Nanobody substitutions against a CdvA-like coiled-coil protein

The target, a CdvA-like coiled-coil domain-containing protein from Thermoprotei (possibly just one domain of it): MIREFSNVKDLIGYIDSKLMDLRKEFGEVIRYVEELRRKAEAQKKISSILTKLGAEARLVTQAVEIDLKSVKIAFNPSAEYELRYYERYIEDLNQKINKLASMRKDLDAVSTELSELPARIIVMLKDDIPDLIILKL

The starting binder, a nanobody of 117 residues: EVQLVESGGGLVQPGGSLRLSCVGSGRINRADVMGWYRQAPGQEPEFLARIIGTFLPKYADSVKGRFTISRDLAKSTVYLQMDYLKPEDTAVYYCNAKWYDDNDEAWGQGTQVTVSS

Predicted structure:
């Protein structure tokens, strides 16, 4: 996606807004994963107790996965199945946050100089993250 | 305001083990990511390991399988268990913490690890 900003302050405002959204999501996902980890441990303990008592509960311990061409559907997945995907999601969020935070610092260090240029600010975005900033005189 | 203090460094023979500790003060338990880095004289700093929250570790290829990061909120401490140490592991080891809410970062002063035959 290509986007034009009126000035450096507006570009920095975009980055700050994206950082705030990602940081909020990061906190929410971390809390859910911690709850999911507790659920997975509790499920393991219950299963162990039931086996010791001679009960063999036939619970769905793996997701029923339907592989459409463009997307996968997981029906009623186990906590362990969900954890694998949420952990990947957290790692991707962490990478995005670190990249945007580094850009924010770098841009802040030169924002005065960039604001003095009589240039159009055109930004090429990849996944809503700046990839290239073009200054056109 | 936040202080990180590393300990557990020292001299060890090749093949030995050390456990580094990094105790944090203040709001350290609210840190989003904690990690370990090292720097040998005349070299660039090297990432070793980080842990997101208390449960999601990641390691540099150079230490994967030998080093283990863990975090104990009750003790406000992050650990680096280092096994099968080699002479090339000789460096000053630094602990790091990041808070995403205000983009803050803290570093410890470092602890020396020397692996020598």
């Amino acid at each position: 996606m290509i986007r034009e900003f009126s000035n450096v302050k507006d570009l920095i405002g975009y980055i700050d807004s994206k950082l705030m959204d990602l940081r909020k999501e990061f906190g929410e996902v971390i809390r859910y994963v911690e709850e999911l980890r507790r659920k997975a441990e509790a499920q393991k303990k219950i299963s162990s107790i039931l086996t010791k008592l001679g009960a063999e509960a036939r619970l769905v311990t793996q997701a029923v996965e339907i592989d459409l061409k463009s997307v996968k559907i997981a029906f009623n997945p186990s906590a362990e199945y969900e954890l694998r995907y949420y952990e990947r999601y957290i790692e991707d969020l962490n990478q995005k946050i670190n990249k945007l935070a580094s850009m924010r610092k770098d841009l802040d260090a030169v924002s005065t100089e960039l604001s003095e240029l009589p240039a159009r600010i055109i930004v090429m975005l990849k996944d809503d993250i700046p990839d290239l900033i073009i200054l056109k005189l | 305001e936040v202080q990180l203090v590393e300990s557990g460094g020292g001299l060890v023979q090749p093949g030995g083990s050390l456990r580094l500790s990094c105790v944090g003060s203040g709001r350290i338990n609210r840190a989003d990511v904690m990690g370990w880095y090292r720097q040998a004289p005349g070299q660039e700093p090297e990432f070793l390991a980080r842990i997101i929250g208390t449960f999601l570790p990641k390691y540099a290829d150079s230490v994967k399988g030998r080093f283990t990061i863990s975090r104990d909120l009750a003790k406000s401490t992050v650990y680096l268990q280092m096994d099968y140490l080699k002479p090339e592991d000789t460096a000053v080891y630094y602990c790091n913490a990041k808070w995403y809410d205000d983009n803050d970062e803290a570093w410890g002063q470092g602890t020396q690890v020397t692996v020598s035959s």

The site lay on two helical stretches of the target, Arg23 to Arg37 and Leu83 to Asn98, where hydrophobic Phe26, Ile30, Val33, Ile90 and Ile97 sat among charged and polar neighbors. The binder approached mainly with CDR2 and CDR3. Numbering is sequential along each chain and follows no antibody scheme.

All structures and binding effects here were computed, and it would take experiments to confirm them. Each variant was compared with the parent sequence, meaning the best design up to that point.

Variant 1. The binder received phenylalanine in place of Leu56 and arginine in place of Lys98. Leu56, in CDR2, had rested against target Glu87, Ile90 and Glu91, while Lys98, in CDR3, only grazed target Asn98. Predicted binding was weaker, so the starting design remained the parent. The variant could not be placed reliably on the target. Both new side chains were bulkier, and either might have disturbed the fit.

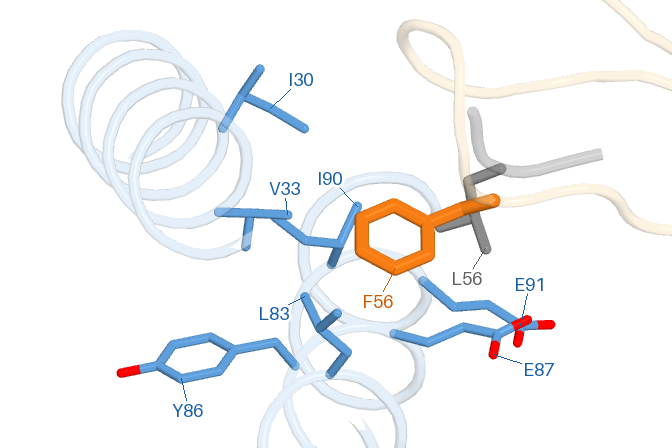
Phenylalanine in place of Leu56 near target Glu87, Ile90 and Glu91, with the old side chain gray, the new one orange and target residues blue. Dashes in these pictures mark polar contacts in a single prediction; only those that persist from model to model count as bonds in the text.

Variant 2. This had lysine in place of Arg50 and glycine in place of Ile52, both in CDR2. Arg50 had formed a salt bridge with target Glu91, and Ile52 had contacted target Phe26, Ile90 and Asn94. The calculation strongly disfavored the pair, and no dependable pose emerged. Glycine may have left a hydrophobic cavity, while lysine kept the charge but offered less reach than arginine.

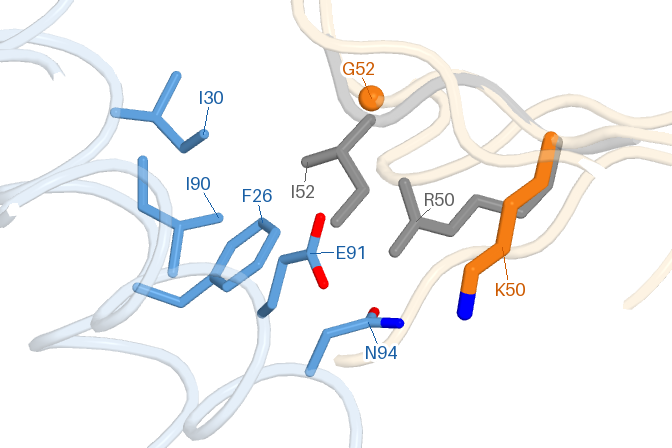
Lysine in place of Arg50 and glycine in place of Ile52, overlaid on the parent's pose near target Phe26, Ile90, Glu91 and Asn94.

Variant 3. CDR3 took histidine in place of Tyr100 and glutamate in place of Asp101. Tyr100 had lain against target Arg23, Phe26 and Ile97, with a backbone hydrogen bond to Arg23 and hydrogen bonds to Asn94 and Asn98. Asp101 had just brushed Arg23. Predicted binding was stronger, and this became the parent sequence. His100 kept the backbone bond, the Asn94 bond and the packing on Phe26 and Ile97, but not the Asn98 bond. Glu101 still only brushed Arg23, and binder Asn103 lost its hydrogen bond to that arginine. The contacts did not explain the gain, though a smaller polar ring may have fitted more easily.

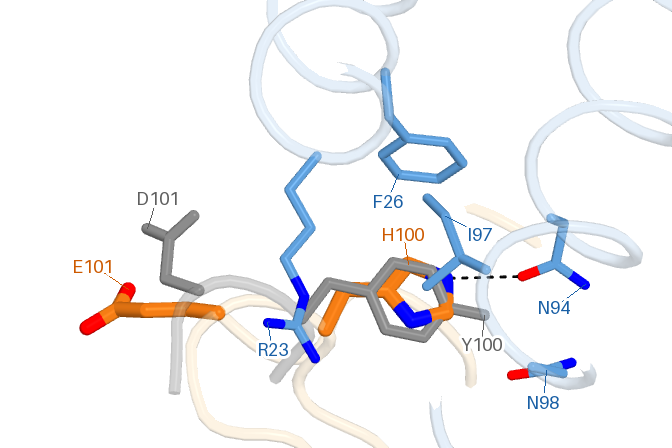
Histidine in place of Tyr100 and glutamate in place of Asp101, with target Arg23, Phe26, Asn94, Ile97 and Asn98.

Variant 4. The substitutions were tryptophan in place of Ile52 and asparagine in place of Lys58. Ile52 had sat against target Phe26, Ile90 and Asn94, whereas Lys58 scarcely reached target Gln95. Predicted binding was much weaker and the pose was uncertain. The large indole plausibly lacked room between the helices, though Asn58 could also have contributed.

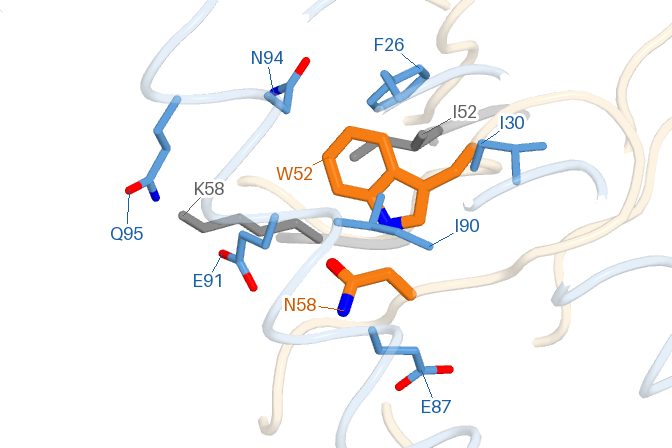
Tryptophan in place of Ile52 and asparagine in place of Lys58, near target Phe26, Ile90, Asn94 and Gln95.

Variant 5. CDR2 carried glutamine in place of Ile52 and tyrosine in place of Phe55. Ile52 had the same neighbors as before, and Phe55 had covered target Ile30, Val33, Arg37 and Ile90. This combination was heavily disfavored by the calculation, again without a trustworthy pose. Both changes brought polar groups to a largely hydrophobic patch, where burying them may have been costly.

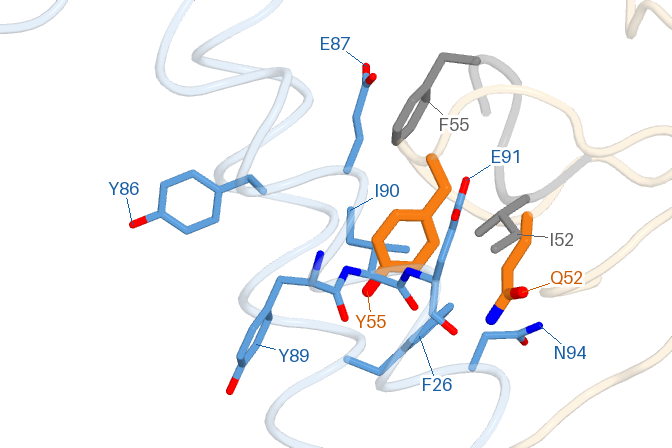
Glutamine in place of Ile52 and tyrosine in place of Phe55, superimposed on the parent's pose with target Phe26, Glu87, Ile90 and Asn94.

Variant 6. The binder had isoleucine in place of its own Val33, in CDR1, and alanine in place of Pro57, in CDR2. The valine had grazed target Asn94, and the proline had made no lasting contact. Predicted binding came out weaker. Neither replacement engaged the target any further, although binder Phe55 picked up target Glu34. The contacts gave no clear reason; losing proline may have loosened the loop.

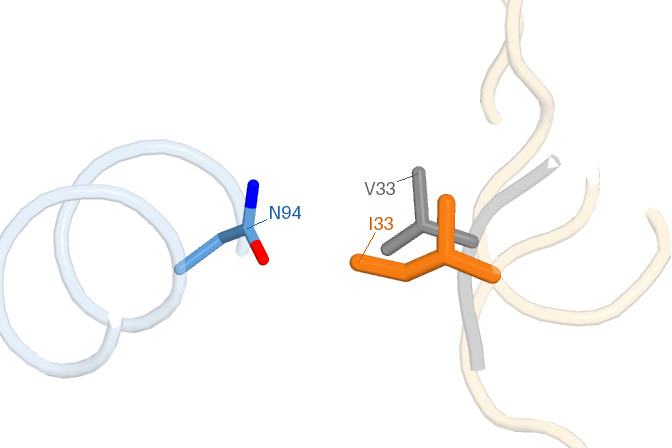
Isoleucine in place of binder Val33, beside target Asn94.

Variant 7. Here there was glycine in place of Asp32, in CDR1, and isoleucine in place of Leu56. Asp32 had leaned on target Phe26, and Leu56 on target Glu87, Ile90 and Glu91. The calculation disfavored the variant. Gly32 hardly reached Phe26 and Ile30, and Ile56 kept only Glu87. Binder Phe55 left Ile90, and His100 lost its backbone bond to target Arg23. These losses apparently outweighed a new salt bridge from Glu101 to target Arg31 and renewed contact between Asn103 and Arg23.

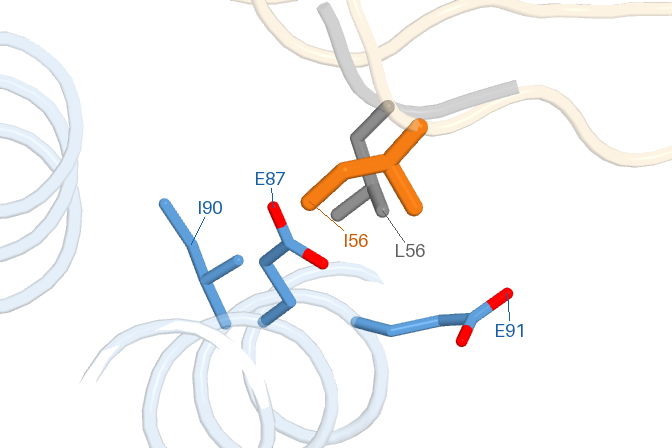
Isoleucine in place of Leu56, with target Glu87, Ile90 and Glu91.

Variant 8. This combined glutamate in place of Asp32, which had touched target Phe26, with tyrosine in place of Phe55, which had covered target Ile30, Val33, Arg37 and Ile90. It was favored by the calculation and became the parent sequence. The longer Glu32 reached both Phe26 and Ile30, while Tyr55 kept only Val33 and Arg37. Binder Ile52 and Leu56 lost hydrophobic contacts, but Glu101 settled against target Gly27 and paired with Arg31, and Asn103 regained its hydrogen bond to Arg23. The gain may have come from this redistribution, with neither substitution isolated. Since tyrosine was tolerated here, Gln52 became the likelier problem in variant 5.

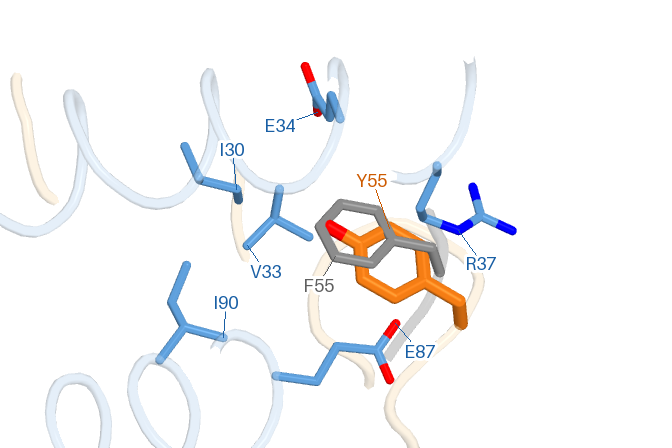
Tyrosine in place of Phe55, with target Ile30, Val33, Arg37 and Ile90.

Variant 9. The changes were aspartate in place of Glu32 and serine in place of Asn103, in CDR3. Glu32 had contacted target Phe26 and Ile30, and Asn103 had both lain against and hydrogen-bonded to target Arg23. Weaker binding was predicted. Asp32 lost Ile30, and Ser103 kept the bond without the packing. Binder Glu101 lost Gly27 and Arg31, and Lys98 lost a hydrogen bond to target Asn98. Ile52 and Leu56 recovered hydrophobic contacts, but seemingly too little to offset the looser CDR3.

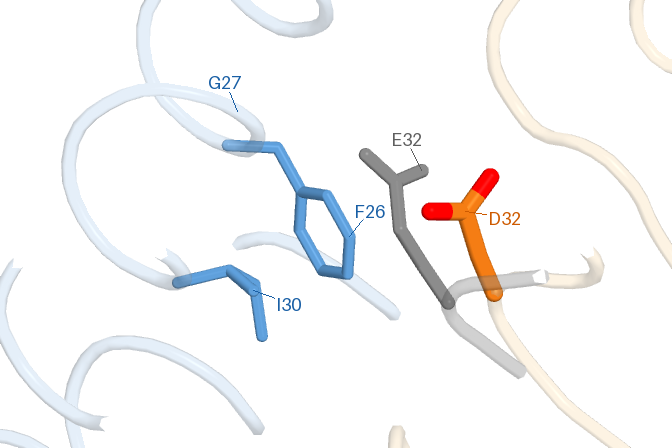
Aspartate in place of Glu32, near target Phe26, Gly27 and Ile30.

Variant 10. The binder took phenylalanine in place of Tyr55, which had rested on target Val33 and Arg37, and aspartate in place of Asn103, the partner of target Arg23. Predicted binding was far weaker. Yet Phe55 spread onto target Ile30, Glu34, Glu87 and Ile90, and Asp103 formed a salt bridge with Arg23. Binder Lys98 did lose its bond to target Asn98, and Glu101 left Gly27, but the contacts did not account for so large a drop. Adding another acid to an already acidic CDR3 was one possible cost.

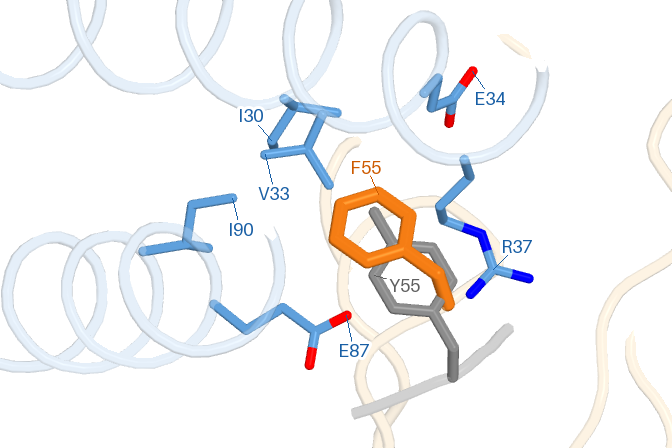
Phenylalanine in place of Tyr55, with target Ile30, Val33, Glu34, Arg37, Glu87 and Ile90.

Variant 11. This one had valine in place of Ile52 and histidine in place of Lys58. In this parent, Ile52 lay against target Glu91 and Asn94, and Lys58 had no stable contact. The calculation disfavored the pair. Val52 touched target Ile30 instead, His58 skimmed Glu91 and Gln95, and binder Arg50 regained its salt bridge to Glu91. Valine may have filled the space less well, or the acidic surface may have preferred a nearby lysine.

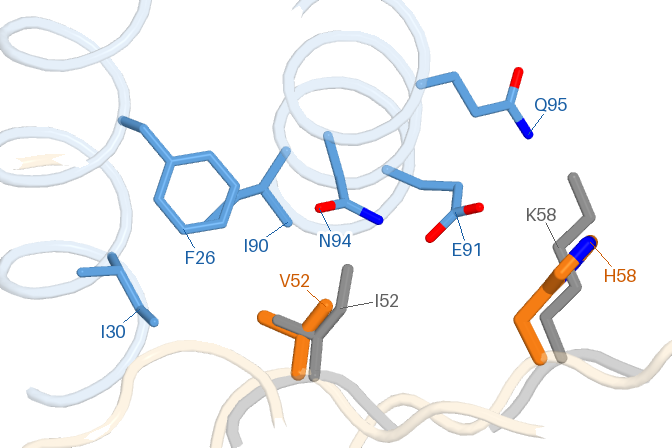
Valine in place of Ile52 and histidine in place of Lys58, near target Ile30, Glu91, Asn94 and Gln95.

Variant 12. The sole substitution was leucine in place of Gly53, a CDR2 residue that had made no consistent target contact. Predicted binding was stronger, making this the new parent sequence. Leu53 settled against target Ile30 and Glu34, while binder Glu32 gave up Ile30. Tyr55 traded target Val33 for packing and a hydrogen bond with Glu87, and Arg50 paired with Glu91. Leucine probably covered unused nonpolar surface and helped seat the rest of the loop.

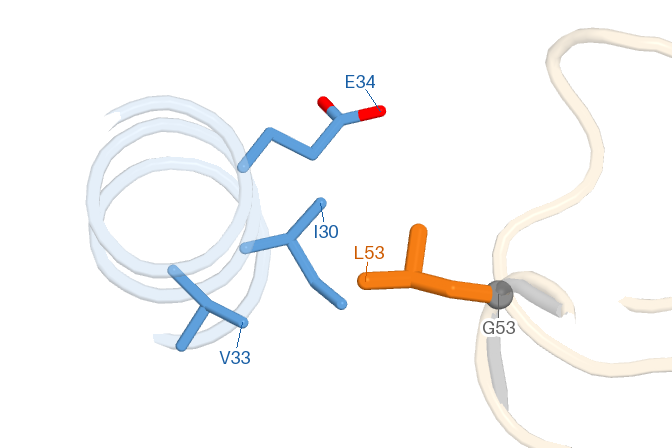
Leucine in place of Gly53, with target Ile30, Val33 and Glu34.

Variant 13. This had only alanine in place of Tyr55, whose ring had lain against target Arg37 and Glu87 while hydrogen-bonding to the latter. The calculation disfavored it. Ala55 barely reached Arg37, suggesting that the ring, its hydroxyl or both had been useful.

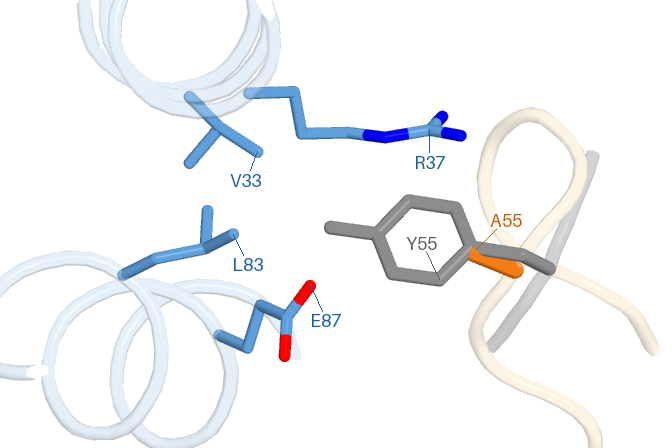
Alanine in place of Tyr55, near target Arg37 and Glu87.

Variant 14. The binder carried phenylalanine in place of Arg50, the salt-bridge partner of target Glu91, and tyrosine in place of Leu56, which now touched only target Glu87. Binding was predicted to be weaker. Phe50 lay against target Glu91, Asn94 and Gln95, and Tyr56 contacted target Val33, Glu87 and Ile90 and hydrogen-bonded to Arg37. However, the salt bridge was gone and Tyr55 lost its hold on Glu87. The added aromatic surface apparently did not repay those losses.

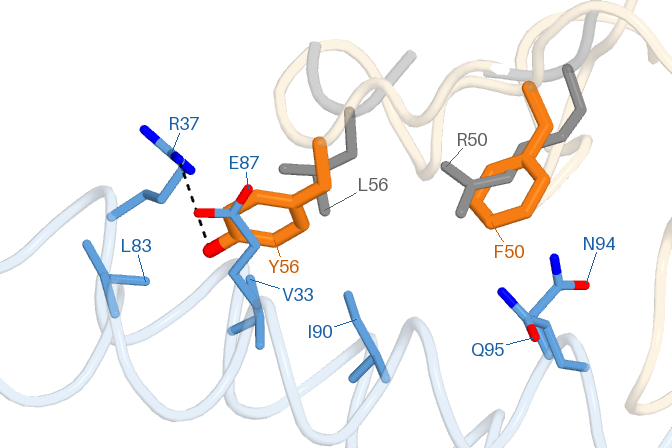
Phenylalanine in place of Arg50 and tyrosine in place of Leu56, with target Val33, Arg37, Glu87, Ile90, Asn94 and Gln95.

Variant 15. Phenylalanine in place of Leu56, the neighbor of target Glu87, was tried alone. Predicted binding was weaker. Phe56 reached target Val33, Glu87 and Ile90, and binder Lys58 gained a salt bridge with Glu91, but Tyr55 lost both its packing and its bond to Glu87. A ring at position 56 seemed to compete with the adjacent tyrosine.

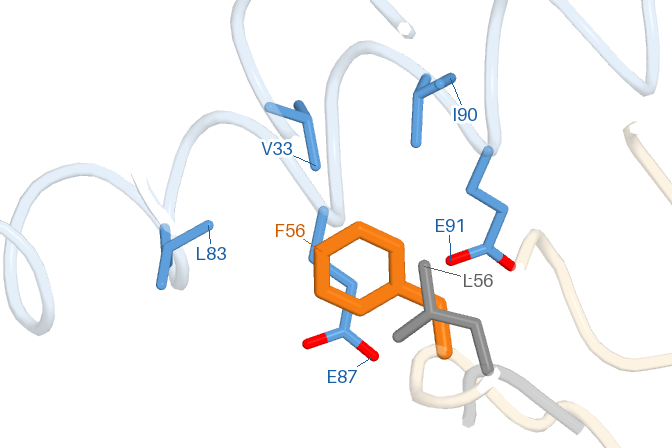
Phenylalanine in place of Leu56, with target Val33, Glu87 and Ile90.

Variant 16. The single change was threonine in place of Leu56, at the same contact with target Glu87. It was disfavored by the calculation. Thr56 only grazed Glu87 and Glu91, and the Tyr55 hydrogen bond disappeared. With both larger and smaller residues faring worse, leucine appeared to be the size that supported Tyr55 without crowding it.

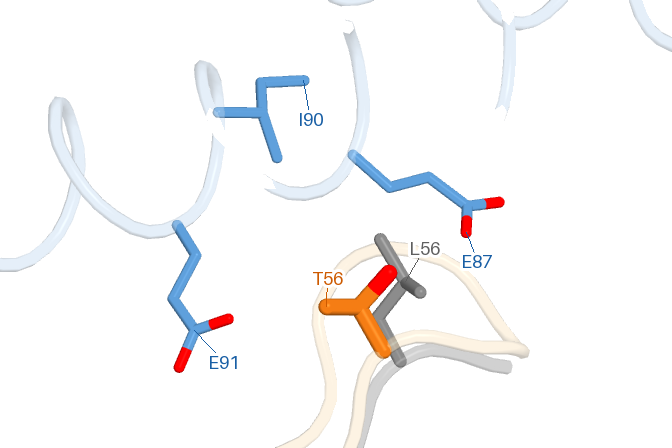
Threonine in place of Leu56, near target Glu87, Ile90 and Glu91.

Variant 17. This had phenylalanine in place of Tyr55 and phenylalanine in place of His100. Tyr55 had contacted target Arg37 and bonded to Glu87; His100 had touched target Phe26 and Ile97 and bonded to Asn94 and, through the backbone, Arg23. Predicted binding was much weaker. Both rings stayed in contact with the target, but all those hydrogen bonds vanished, as did the one from binder Lys98 to target Asn98. Packing alone probably could not replace them, though the cost could not be divided between the two positions.

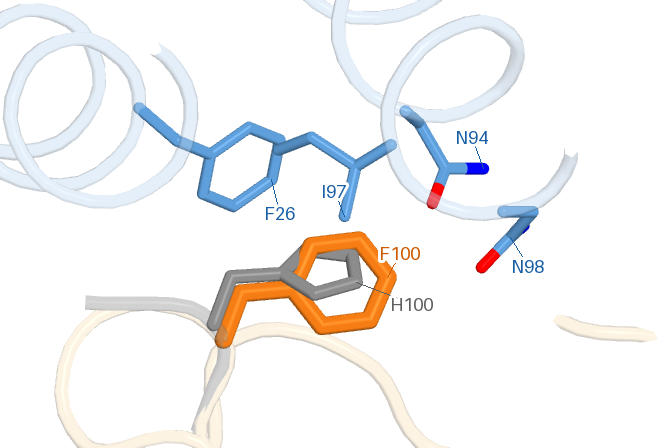
Phenylalanine in place of His100, with target Phe26, Asn94, Ile97 and Asn98.

Variant 18. CDR2 took phenylalanine in place of Leu53, which had rested on target Ile30 and Glu34, and arginine in place of Thr54, which had brushed target Arg37. The calculation strongly disfavored this variant. Phe53 kept only Glu34, Arg54 found no steady partner, and Tyr55 came away from Glu87. The ring may have fitted poorly, and the new positive charge may have been repelled by Arg37.

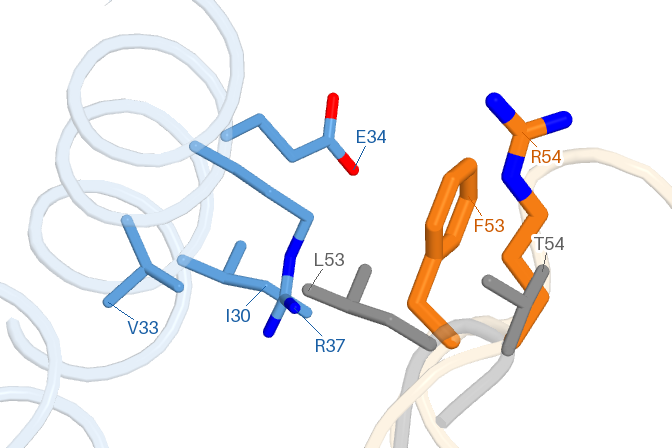
Phenylalanine in place of Leu53 and arginine in place of Thr54, near target Ile30, Glu34 and Arg37.

The best design overall was variant 12, which carried Glu32, Leu53, Tyr55, His100 and Glu101 as its substitutions. Its interface was modelled with confidence, and its predicted binding was much stronger than that of the starting design.

Its sequence: EVQLVESGGGLVQPGGSLRLSCVGSGRINRAEVMGWYRQAPGQEPEFLARIILTYLPKYADSVKGRFTISRDLAKSTVYLQMDYLKPEDTAVYYCNAKWHEDNDEAWGQGTQVTVSS

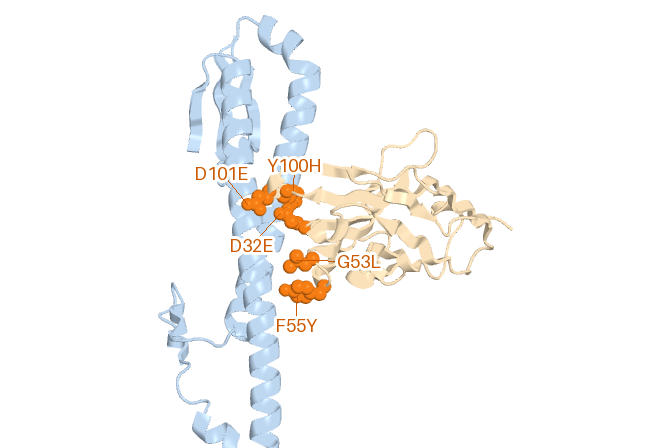
The final complex, with the target pale blue, the binder pale orange and the side chains that differ from the start as orange spheres.

For this target, the predictions favored moderate aliphatic side chains in CDR2, flanked by polar anchors. Binder Leu53 covered target Ile30 and Glu34, Ile52 sat against Glu91 and Asn94, and Leu56 rested on Glu87. Beside them, Tyr55 offered a ring to Arg37 and a hydrogen bond to Glu87, and Arg50 supplied a positive charge for Glu91. In CDR3, the favored set was a polar ring at 100 for target Phe26, Ile97 and Asn94, glutamate at 101 for Arg31, asparagine at 103 for Arg23 and lysine at 98 for Asn98. Glu32 in CDR1 added contact with Phe26. Only the preferences at 53, 55 and 56 rested on single substitutions; the others were inferred from pairs.

The calculations argued against aromatic or small residues at 56 and against trimming Tyr55. Less directly, they argued against replacing Ile52, enlarging Leu53, or removing the hydrogen-bonding groups at 55 and 100. Extra contacts did not reliably strengthen predicted binding, and once the bond from binder Tyr55 to target Glu87 had formed, every variant that lost it was disfavored.